# Side-chain swaps in a nanobody against a phage gp6-like head-tail connector protein

The starting design is a nanobody that lies across helices and the N-terminal stretch of its target, a phage gp6-like head-tail connector protein. Every structure and binding outcome here is predicted by computer rather than measured.

Target sequence: MVVTLKEAKQYLRVDSSDEDESIVQFMCTAECLILDVSRRSAEELEAYEDIVRTAELYAIAYLYEHREEANHRAMTETLKYLLFSVRKEAF

Starting nanobody: ELQLVESGGGLVQAGGSLTVSCAASGRTFGILSVAWSRQAPGKERELVAGINSNGKTKYADTVKGRFTISRDNAKNTLYLQMNSLKPEDTAMYYCAAGVSLLPNREELYDYWGQGTQVTVSG

Predicted complex (target, then binder):
């Protein structure tokens, strides 16, 4: 994907390294969800960098603020909306 | 915080082999993609080999068939086996780590080591 840990931390306004492991795990989760929702490979998504960055940062921030919740359905629905124009259609 | 330290560099004759290693400290090694980058004097850095958390590998065309990247998540260690070495392989070799394996995007790697020198004579 296109978001670095430094970029994610700037977006979250986190200055220390104390949560780096958790944030990296959220970044990995966000990447998996975006691949699933878009039905595209990471290489294909390079052509959609701006939209992918928006979706990644949204998902990371959502997971960061809602880490104790069992259900992230609202996040997944929003990702489907954000990635609508990128989604690879099957014929 | 992930820290990366390379070792195993040295002088080797053309046609020879060398293994360089990268020791990682930190709990995120197993979930990150990791790569080897190199920089020869007067040249730009280039990513030569990478491996993601699932074991998928990518190689630059200049090293394909000669270099093998591997990782040992139990030991938090990344390896590069270099065979059939040529003088043009002479460079400082850097270990890098990031979330995604993107072979042409060095700016997307968050963590870098200080490098280990490999010199190929002949």
């Amino acid at each position: 994907m296109v978001v670095t840990l430094k970029e994610a931390k700037q977006y979250l306004r986190v200055d220390s390294s104390d949560e780096d492991e958790s944030i990296v795990q959220f970044m990995c989760t966000a990447e998996c969800l975006i691949l699933d929702v878009s039905r595209r490979s990471a290489e294909e998504l390079e052509a959609y960098e701006d939209i992918v960055r928006t979706a990644e940062l949204y998902a990371i921030a959502y997971l960061y603020e809602h880490r104790e919740e069992a259900n992230h359905r609202a996040m997944t629905e929003t990702l489907k909306y954000l990635l609508f124009s990128v989604r690879k259609e099957a014929f | 915080e992930l820290q990366l330290v390379e070792s195993g560099g040295g002088l080797v004759q053309a046609g020879g082999s060398l293994t360089v290693s990268c020791a990682a400290s930190g709990r995120t090694f197993g979930i990150l993609s990791v790569a080897w980058s190199r920089q020869a004097p007067g040249k730009e850095r280039e990513l030569v080999a990478g491996i993601n958390s699932n074991g998928k590998t990518k190689y630059a065309d200049t090293v394909k068939g000669r270099f093998t990247i591997s990782r040992d998540n139990a030991k938090n260690t990344l390896y590069l086996q270099m065979n059939s070495l040529k003088p043009e392989d002479t460079a400082m070799y850097y270990c890098a780590a990031g979330v995604s394996l993107l072979p042409n995007r060095e700016e997307l790697y968050d963590y870098w080591g200080q490098g280990t020198q490999v010199t190929v004579s002949g």

Numbering runs sequentially along each chain, not by an antibody scheme. The binder's CDR1 rests on target Glu21, Val24 and Gln25, while CDR2 reaches target Glu43. CDR3 covers the most ground, meeting the target's N-terminal residues, Met27, and the acidic Glu31, Glu46 and Glu49. Each mutant is made from the running best, initially the starting design, and compared with it.

## 1. V99K

Binder Val99, in CDR3, rests against target Met27. Would V99K be preferred over the running best for engaging the target?

No, the running best is predicted to bind better. Lysine touches target Met27 and Cys28 and forms a salt bridge with Glu31, but binder Ser100 loses its hydrogen bonds to target Met1 and Glu31. The new charge pair may cost more than it returns.

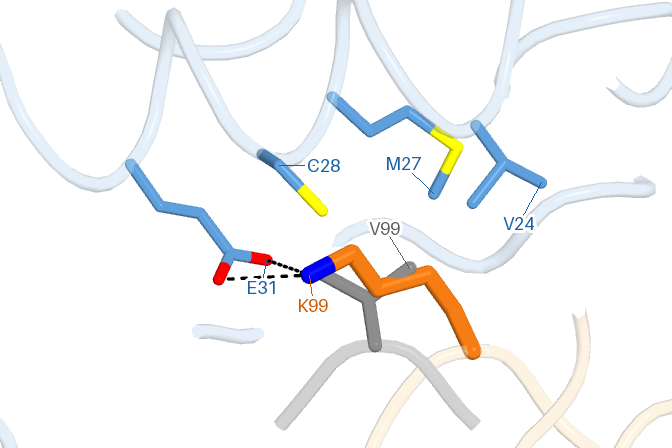
V99K beside target Val24, Met27, Cys28 and Glu31, with the old side chain gray, the new one orange and target residues blue. Here and below, any dashes link polar atoms that lie close in one sampled model; only those that persist from model to model count as bonds in the text.

## 2. V99L

V99L puts a larger hydrophobic side chain where valine meets target Met27. For binding, is it an upgrade or a downgrade?

A large predicted downgrade. No reliable bound arrangement emerges, so there are no contacts to interpret. Perhaps the site needs valine's compact shape as well as its hydrophobicity.

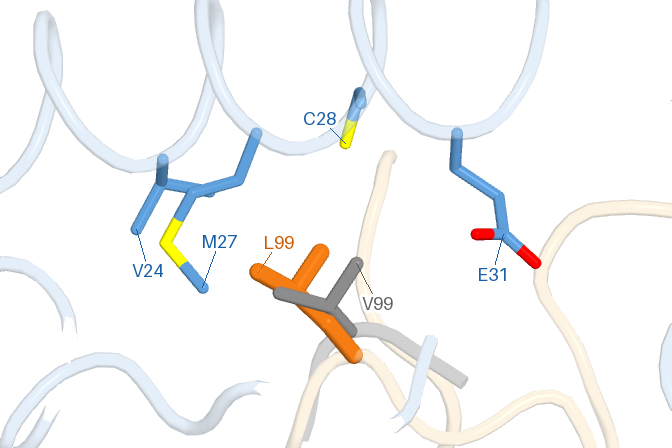
V99L with target Val24, Met27, Cys28 and Glu31.

## 3. N104H

Binder Asn104, in CDR3, has no consistent target partner. Might N104H be expected to bind more poorly?

No; it is predicted to bind better and becomes the running best. Histidine hydrogen-bonds to target Glu46. Binder Lys56 gains a salt bridge with target Glu43, and binder Leu101 engages target Glu31, although binder Leu32 and Ser100 each give up a contact. The ring plausibly reaches the acid while helping the loop settle.

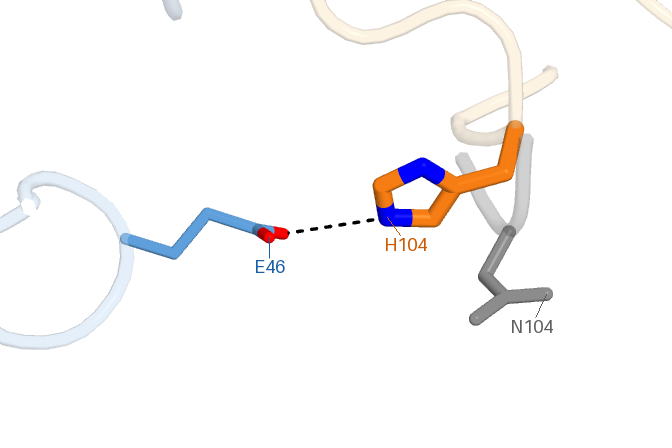
N104H with target Glu46.

## 4. H104K

Binder His104 now hydrogen-bonds to target Glu46. Would H104K be preferred over the running best?

No, the running best is predicted to bind far better. Despite its positive charge, lysine finds no lasting partner, and binder Thr28, Ile31 and Leu102 lose some packing. A flexible chain may be a poor substitute for a well-placed ring.

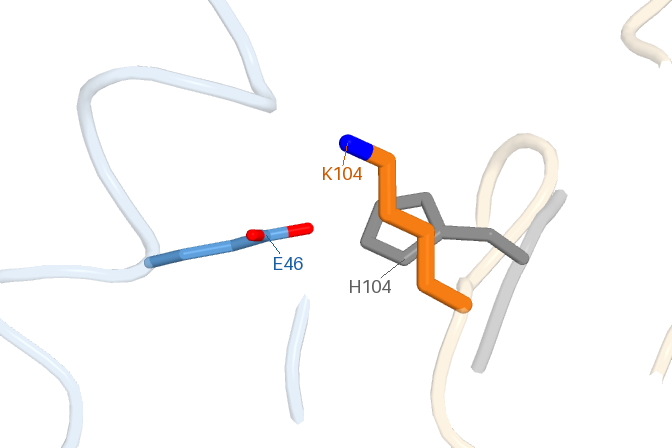
H104K with target Glu46.

## 5. S100K

Binder Ser100, in CDR3, touches target Met1 and hydrogen-bonds to its backbone. Is S100K an upgrade or a downgrade?

A predicted downgrade. Lysine trades those contacts for a salt bridge with target Glu31. The nanobody shifts, and its Thr28 leaves target Glu21 and Val24. Serine's short hydrogen bond probably helps seat the binder.

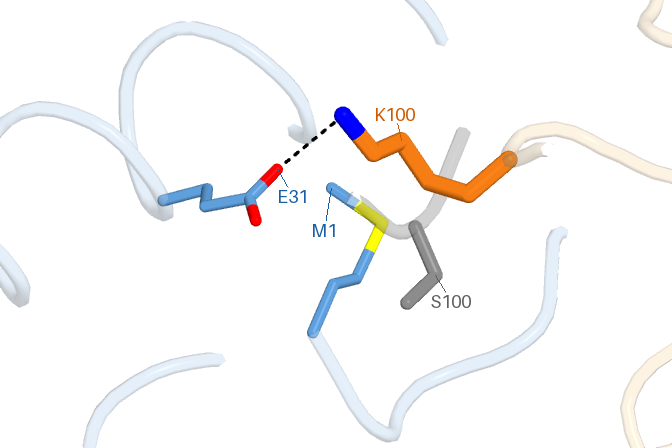
S100K with target Met1 and Glu31.

## 6. H104S

H104S replaces the ring that bonds to target Glu46 with a small hydroxyl side chain. Might this mutant bind more poorly?

Yes, poorer binding is expected. Serine keeps the hydrogen bond, but binder Leu102 comes away from target Ala42, Glu43 and Glu46. This suggests that histidine also supports the neighbouring packing.

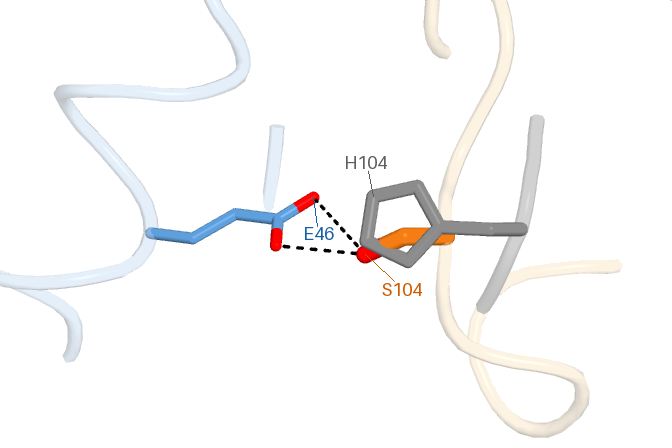
H104S with target Glu46.

## 7. S100D

S100D puts an acid where binder Ser100 holds the backbone of target Met1. Would it be preferred over the running best?

No, its modelled binding is far weaker. Aspartate only grazes target Met1 and Glu31, and binder Arg105 loses its salt bridge with target Glu46. The missing backbone bond and repulsion from target Glu31 are likely causes.

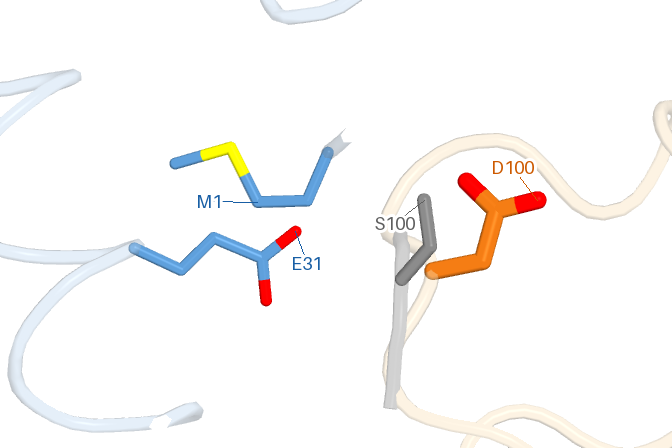
S100D with target Met1 and Glu31.

## 8. V99K

With N104H in place, binder Val99 nestles against target Val24, Met27 and Cys28. Is V99K an upgrade or a downgrade in this setting?

A large computed downgrade. Lysine keeps those partners and pairs with target Glu31, but binder Thr28 and Ile31 lose packing, and binder Lys56 loses its salt bridge. Accommodating the longer chain seems to disturb the other loops.

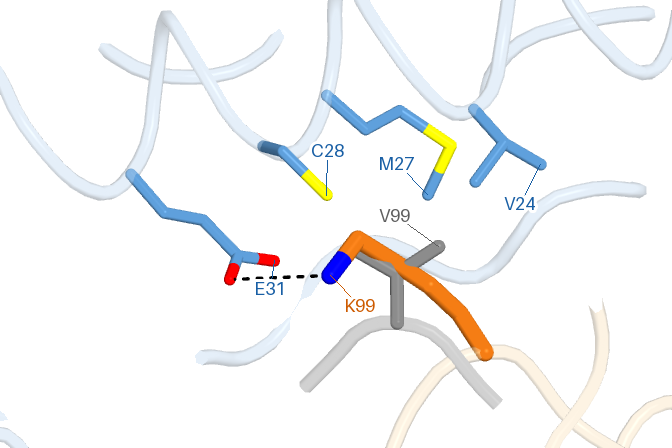
V99K with target Val24, Met27, Cys28 and Glu31.

## 9. R105K

Binder Arg105, in CDR3, forms salt bridges with target Glu46 and Glu49. Might R105K bind more poorly?

Yes, weaker binding is predicted. Lysine pairs with target Glu46 alone. Arginine's broad guanidinium group can probably span both acids in a way that a single amino group cannot.

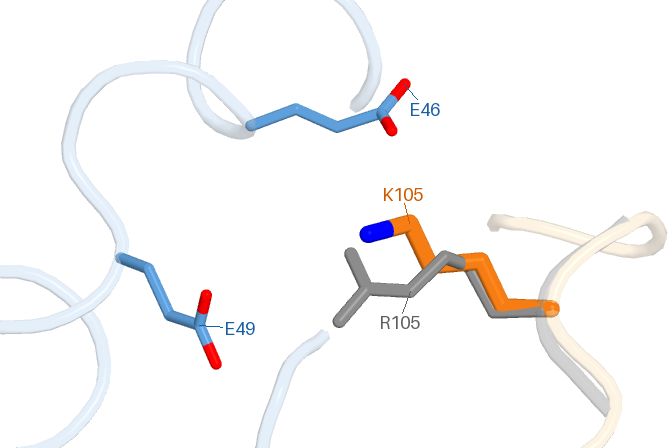
R105K with target Glu46 and Glu49.

## 10. E107Y

Binder Glu107, in CDR3, only brushes target Thr4. Would E107Y be preferred over the running best?

No, the running best is expected to bind far better. Tyrosine skims target Thr4 and Glu49, while binder Arg105 loses its salt bridge to that glutamate. The original acid may help organize the binder's own loop.

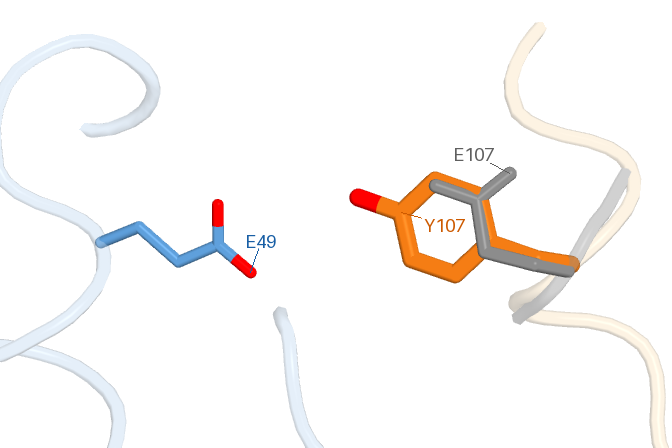
E107Y with target Glu49.

## 11. L102W

Binder Leu102, in CDR3, lies against Ala42, Glu43 and Glu46 on a target helix. Is L102W an upgrade or a downgrade?

A steep predicted downgrade. Tryptophan contacts target Val2, Ala42, Leu45 and Glu46 and hydrogen-bonds to the Ala42 backbone. However, binder Lys56 and Arg105 lose their respective salt bridges with target Glu43 and Glu46. The bulky ring probably makes room for itself at their expense.

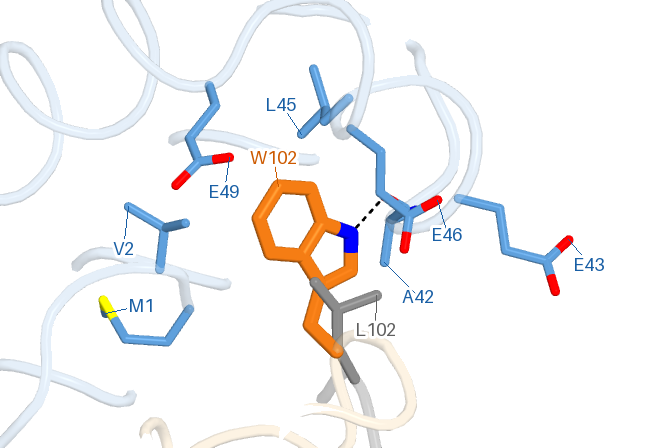
L102W amid target Val2, Ala42, Glu43, Leu45 and Glu46.

## 12. V99D

V99D brings a negative charge to the spot where valine meets target Val24, Met27 and Cys28. Might it bind more poorly?

Yes, far poorer binding is expected, and the nanobody cannot be placed with confidence. Burying a carboxylate on a nonpolar patch near target Glu31 is probably costly.

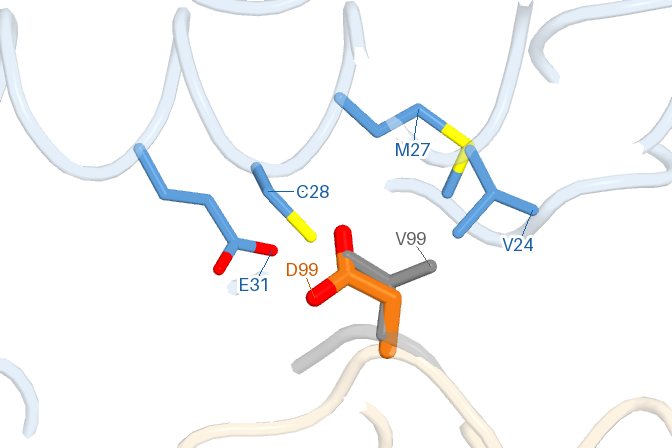
V99D with target Val24, Met27, Cys28 and Glu31.

## 13. E107I

E107I exchanges binder Glu107, in marginal contact with target Thr4, for a branched hydrophobic residue. Would it be preferred over the running best?

No, the predictions strongly favor the running best. Isoleucine makes the same glancing contact, so the interface contacts do not explain the drop.

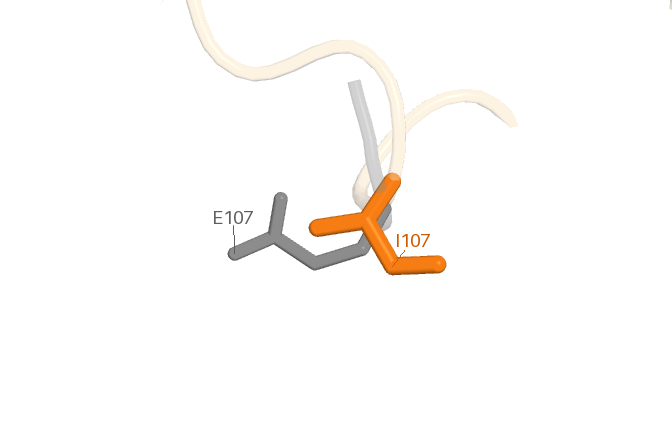
Close-up of the E107I swap.

## 14. R105Y

R105Y substitutes an aromatic ring for the arginine bridging target Glu46 and Glu49. Is it an upgrade or a downgrade?

A large downgrade in modelled binding. Tyrosine leans on target Glu46 and hydrogen-bonds to it, but both salt bridges disappear. A neutral donor apparently cannot replace a positive charge here.

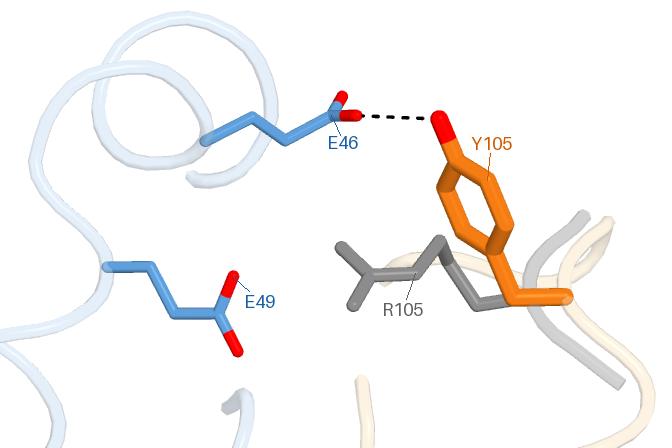
R105Y with target Glu46 and Glu49.

## 15. K58Y

Binder Lys58, in CDR2, pairs with target Glu43 in the starting design but has no stable partner in the running best. Might K58Y bind more poorly?

No; better binding is predicted, and this mutant becomes the running best. Tyrosine makes no steady target contact either, but binder Lys56 now presses against target Glu43 as well as pairing with it. The benefit may therefore be indirect.

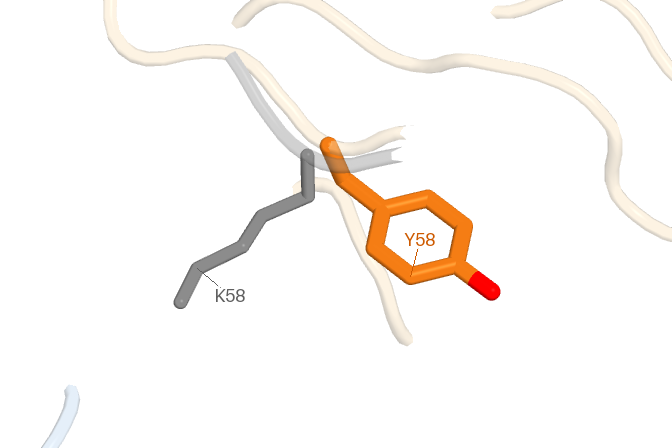
Close-up of the K58Y swap.

## 16. E107D

E107D shortens binder Glu107, which still just reaches target Thr4. Would it be preferred over the running best?

No; neither is predicted to bind better, so glutamate stays. Aspartate also grazes target Thr4, and binder Lys56 loses its packing on target Glu43. Set beside tyrosine and isoleucine, this result suggests that negative charge matters more here than length.

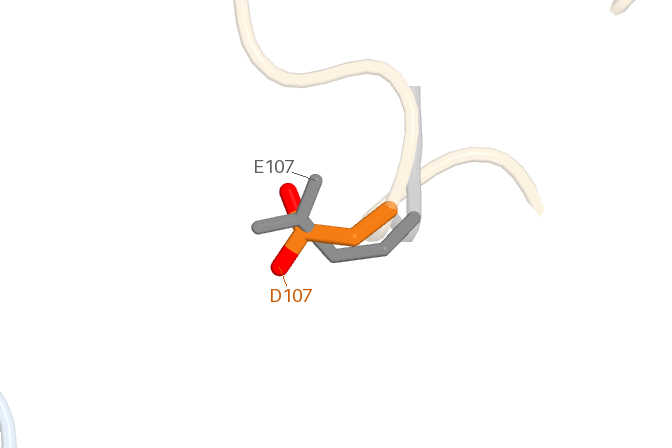
Close-up of the E107D swap.

## 17. R105N

R105N places a short amide where arginine pairs with target Glu46 and Glu49. Is it an upgrade or a downgrade?

A major predicted downgrade. Asparagine keeps no consistent hold on the target, presumably because it lacks both reach and charge.

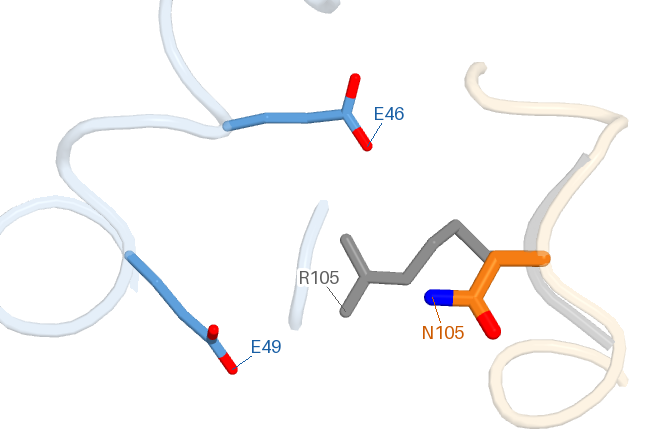
R105N with target Glu46 and Glu49.

## 18. L102K

L102K introduces a positive charge where leucine covers target Ala42, Glu43 and Glu46. Might it bind more poorly?

Yes, poorer binding is expected. Lysine exchanges that packing for a salt bridge with target Glu46, and the binder's CDR1 contacts rearrange. Even among acids, a snug nonpolar fit appears to be worth more at this position.

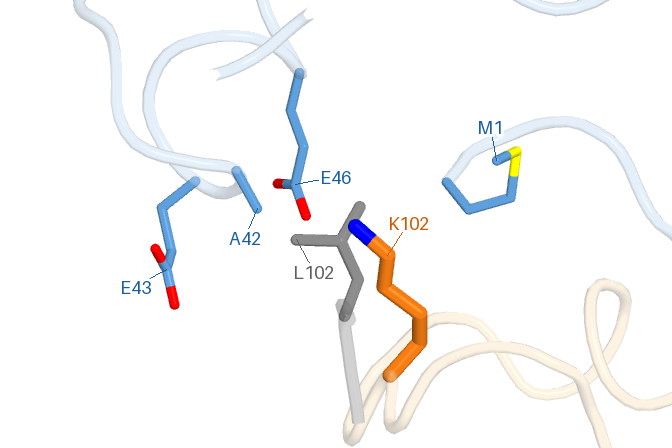
L102K with target Met1, Ala42, Glu43 and Glu46.

## 19. L108F

Binder Leu108, in CDR3, sits against target Val2. Would L108F be preferred over the running best?

No, the running best is predicted to bind better. Phenylalanine touches the same target residue, so the contacts leave the difference unexplained.

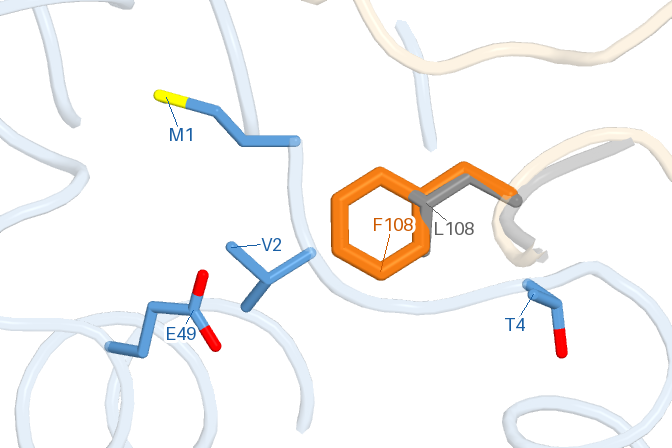
L108F with target Met1, Val2, Thr4 and Glu49.

## The best design and what the target wants

The best design overall is N104H+K58Y. It is predicted to bind far better than the start, with a confidently modelled interface.

Final sequence: ELQLVESGGGLVQAGGSLTVSCAASGRTFGILSVAWSRQAPGKERELVAGINSNGKTYYADTVKGRFTISRDNAKNTLYLQMNSLKPEDTAMYYCAAGVSLLPHREELYDYWGQGTQVTVSG

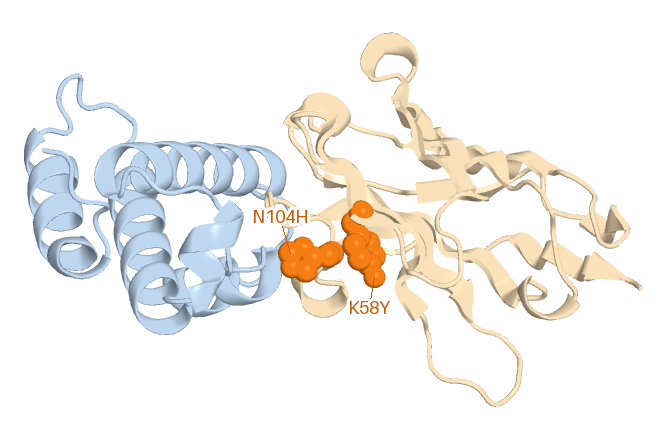
The whole final complex, with the target pale blue, the binder pale orange and side chains that differ from the start as orange spheres.

The predictions favor an interface carried mainly by CDR3. Against the target's acidic helix, they prefer binder Arg105 spanning target Glu46 and Glu49, binder His104 bonding to target Glu46, and the medium-sized, nonpolar Leu102 of the binder packed alongside. Compact valine at binder position 99 suits target Val24, Met27 and Cys28. At the target's N-terminus, a small hydroxyl at binder position 100 suits Met1, and leucine at binder position 108 suits Val2. An acid at binder position 107 and tyrosine at 58 are also favored, despite little or no direct contact.

Other modelled contacts complete the interface, though no swap tests them. Binder Arg27, Thr28 and Ile31 cover the target helix from Glu21 to Cys28, binder Lys56 pairs with target Glu43, and binder Leu101 holds target Glu31. Binder Asp110 bonds to the backbone of target Leu5 and Lys6, while binder Tyr111 rests on that leucine.

The predictions argue against larger or charged side chains at binder positions 99, 100 and 102, lysine or serine at 104, giving up arginine at 105, hydrophobic residues at 107, and phenylalanine at 108. Although this face of the target is acidic, an added salt bridge is not favored when it displaces existing packing or hydrogen bonds.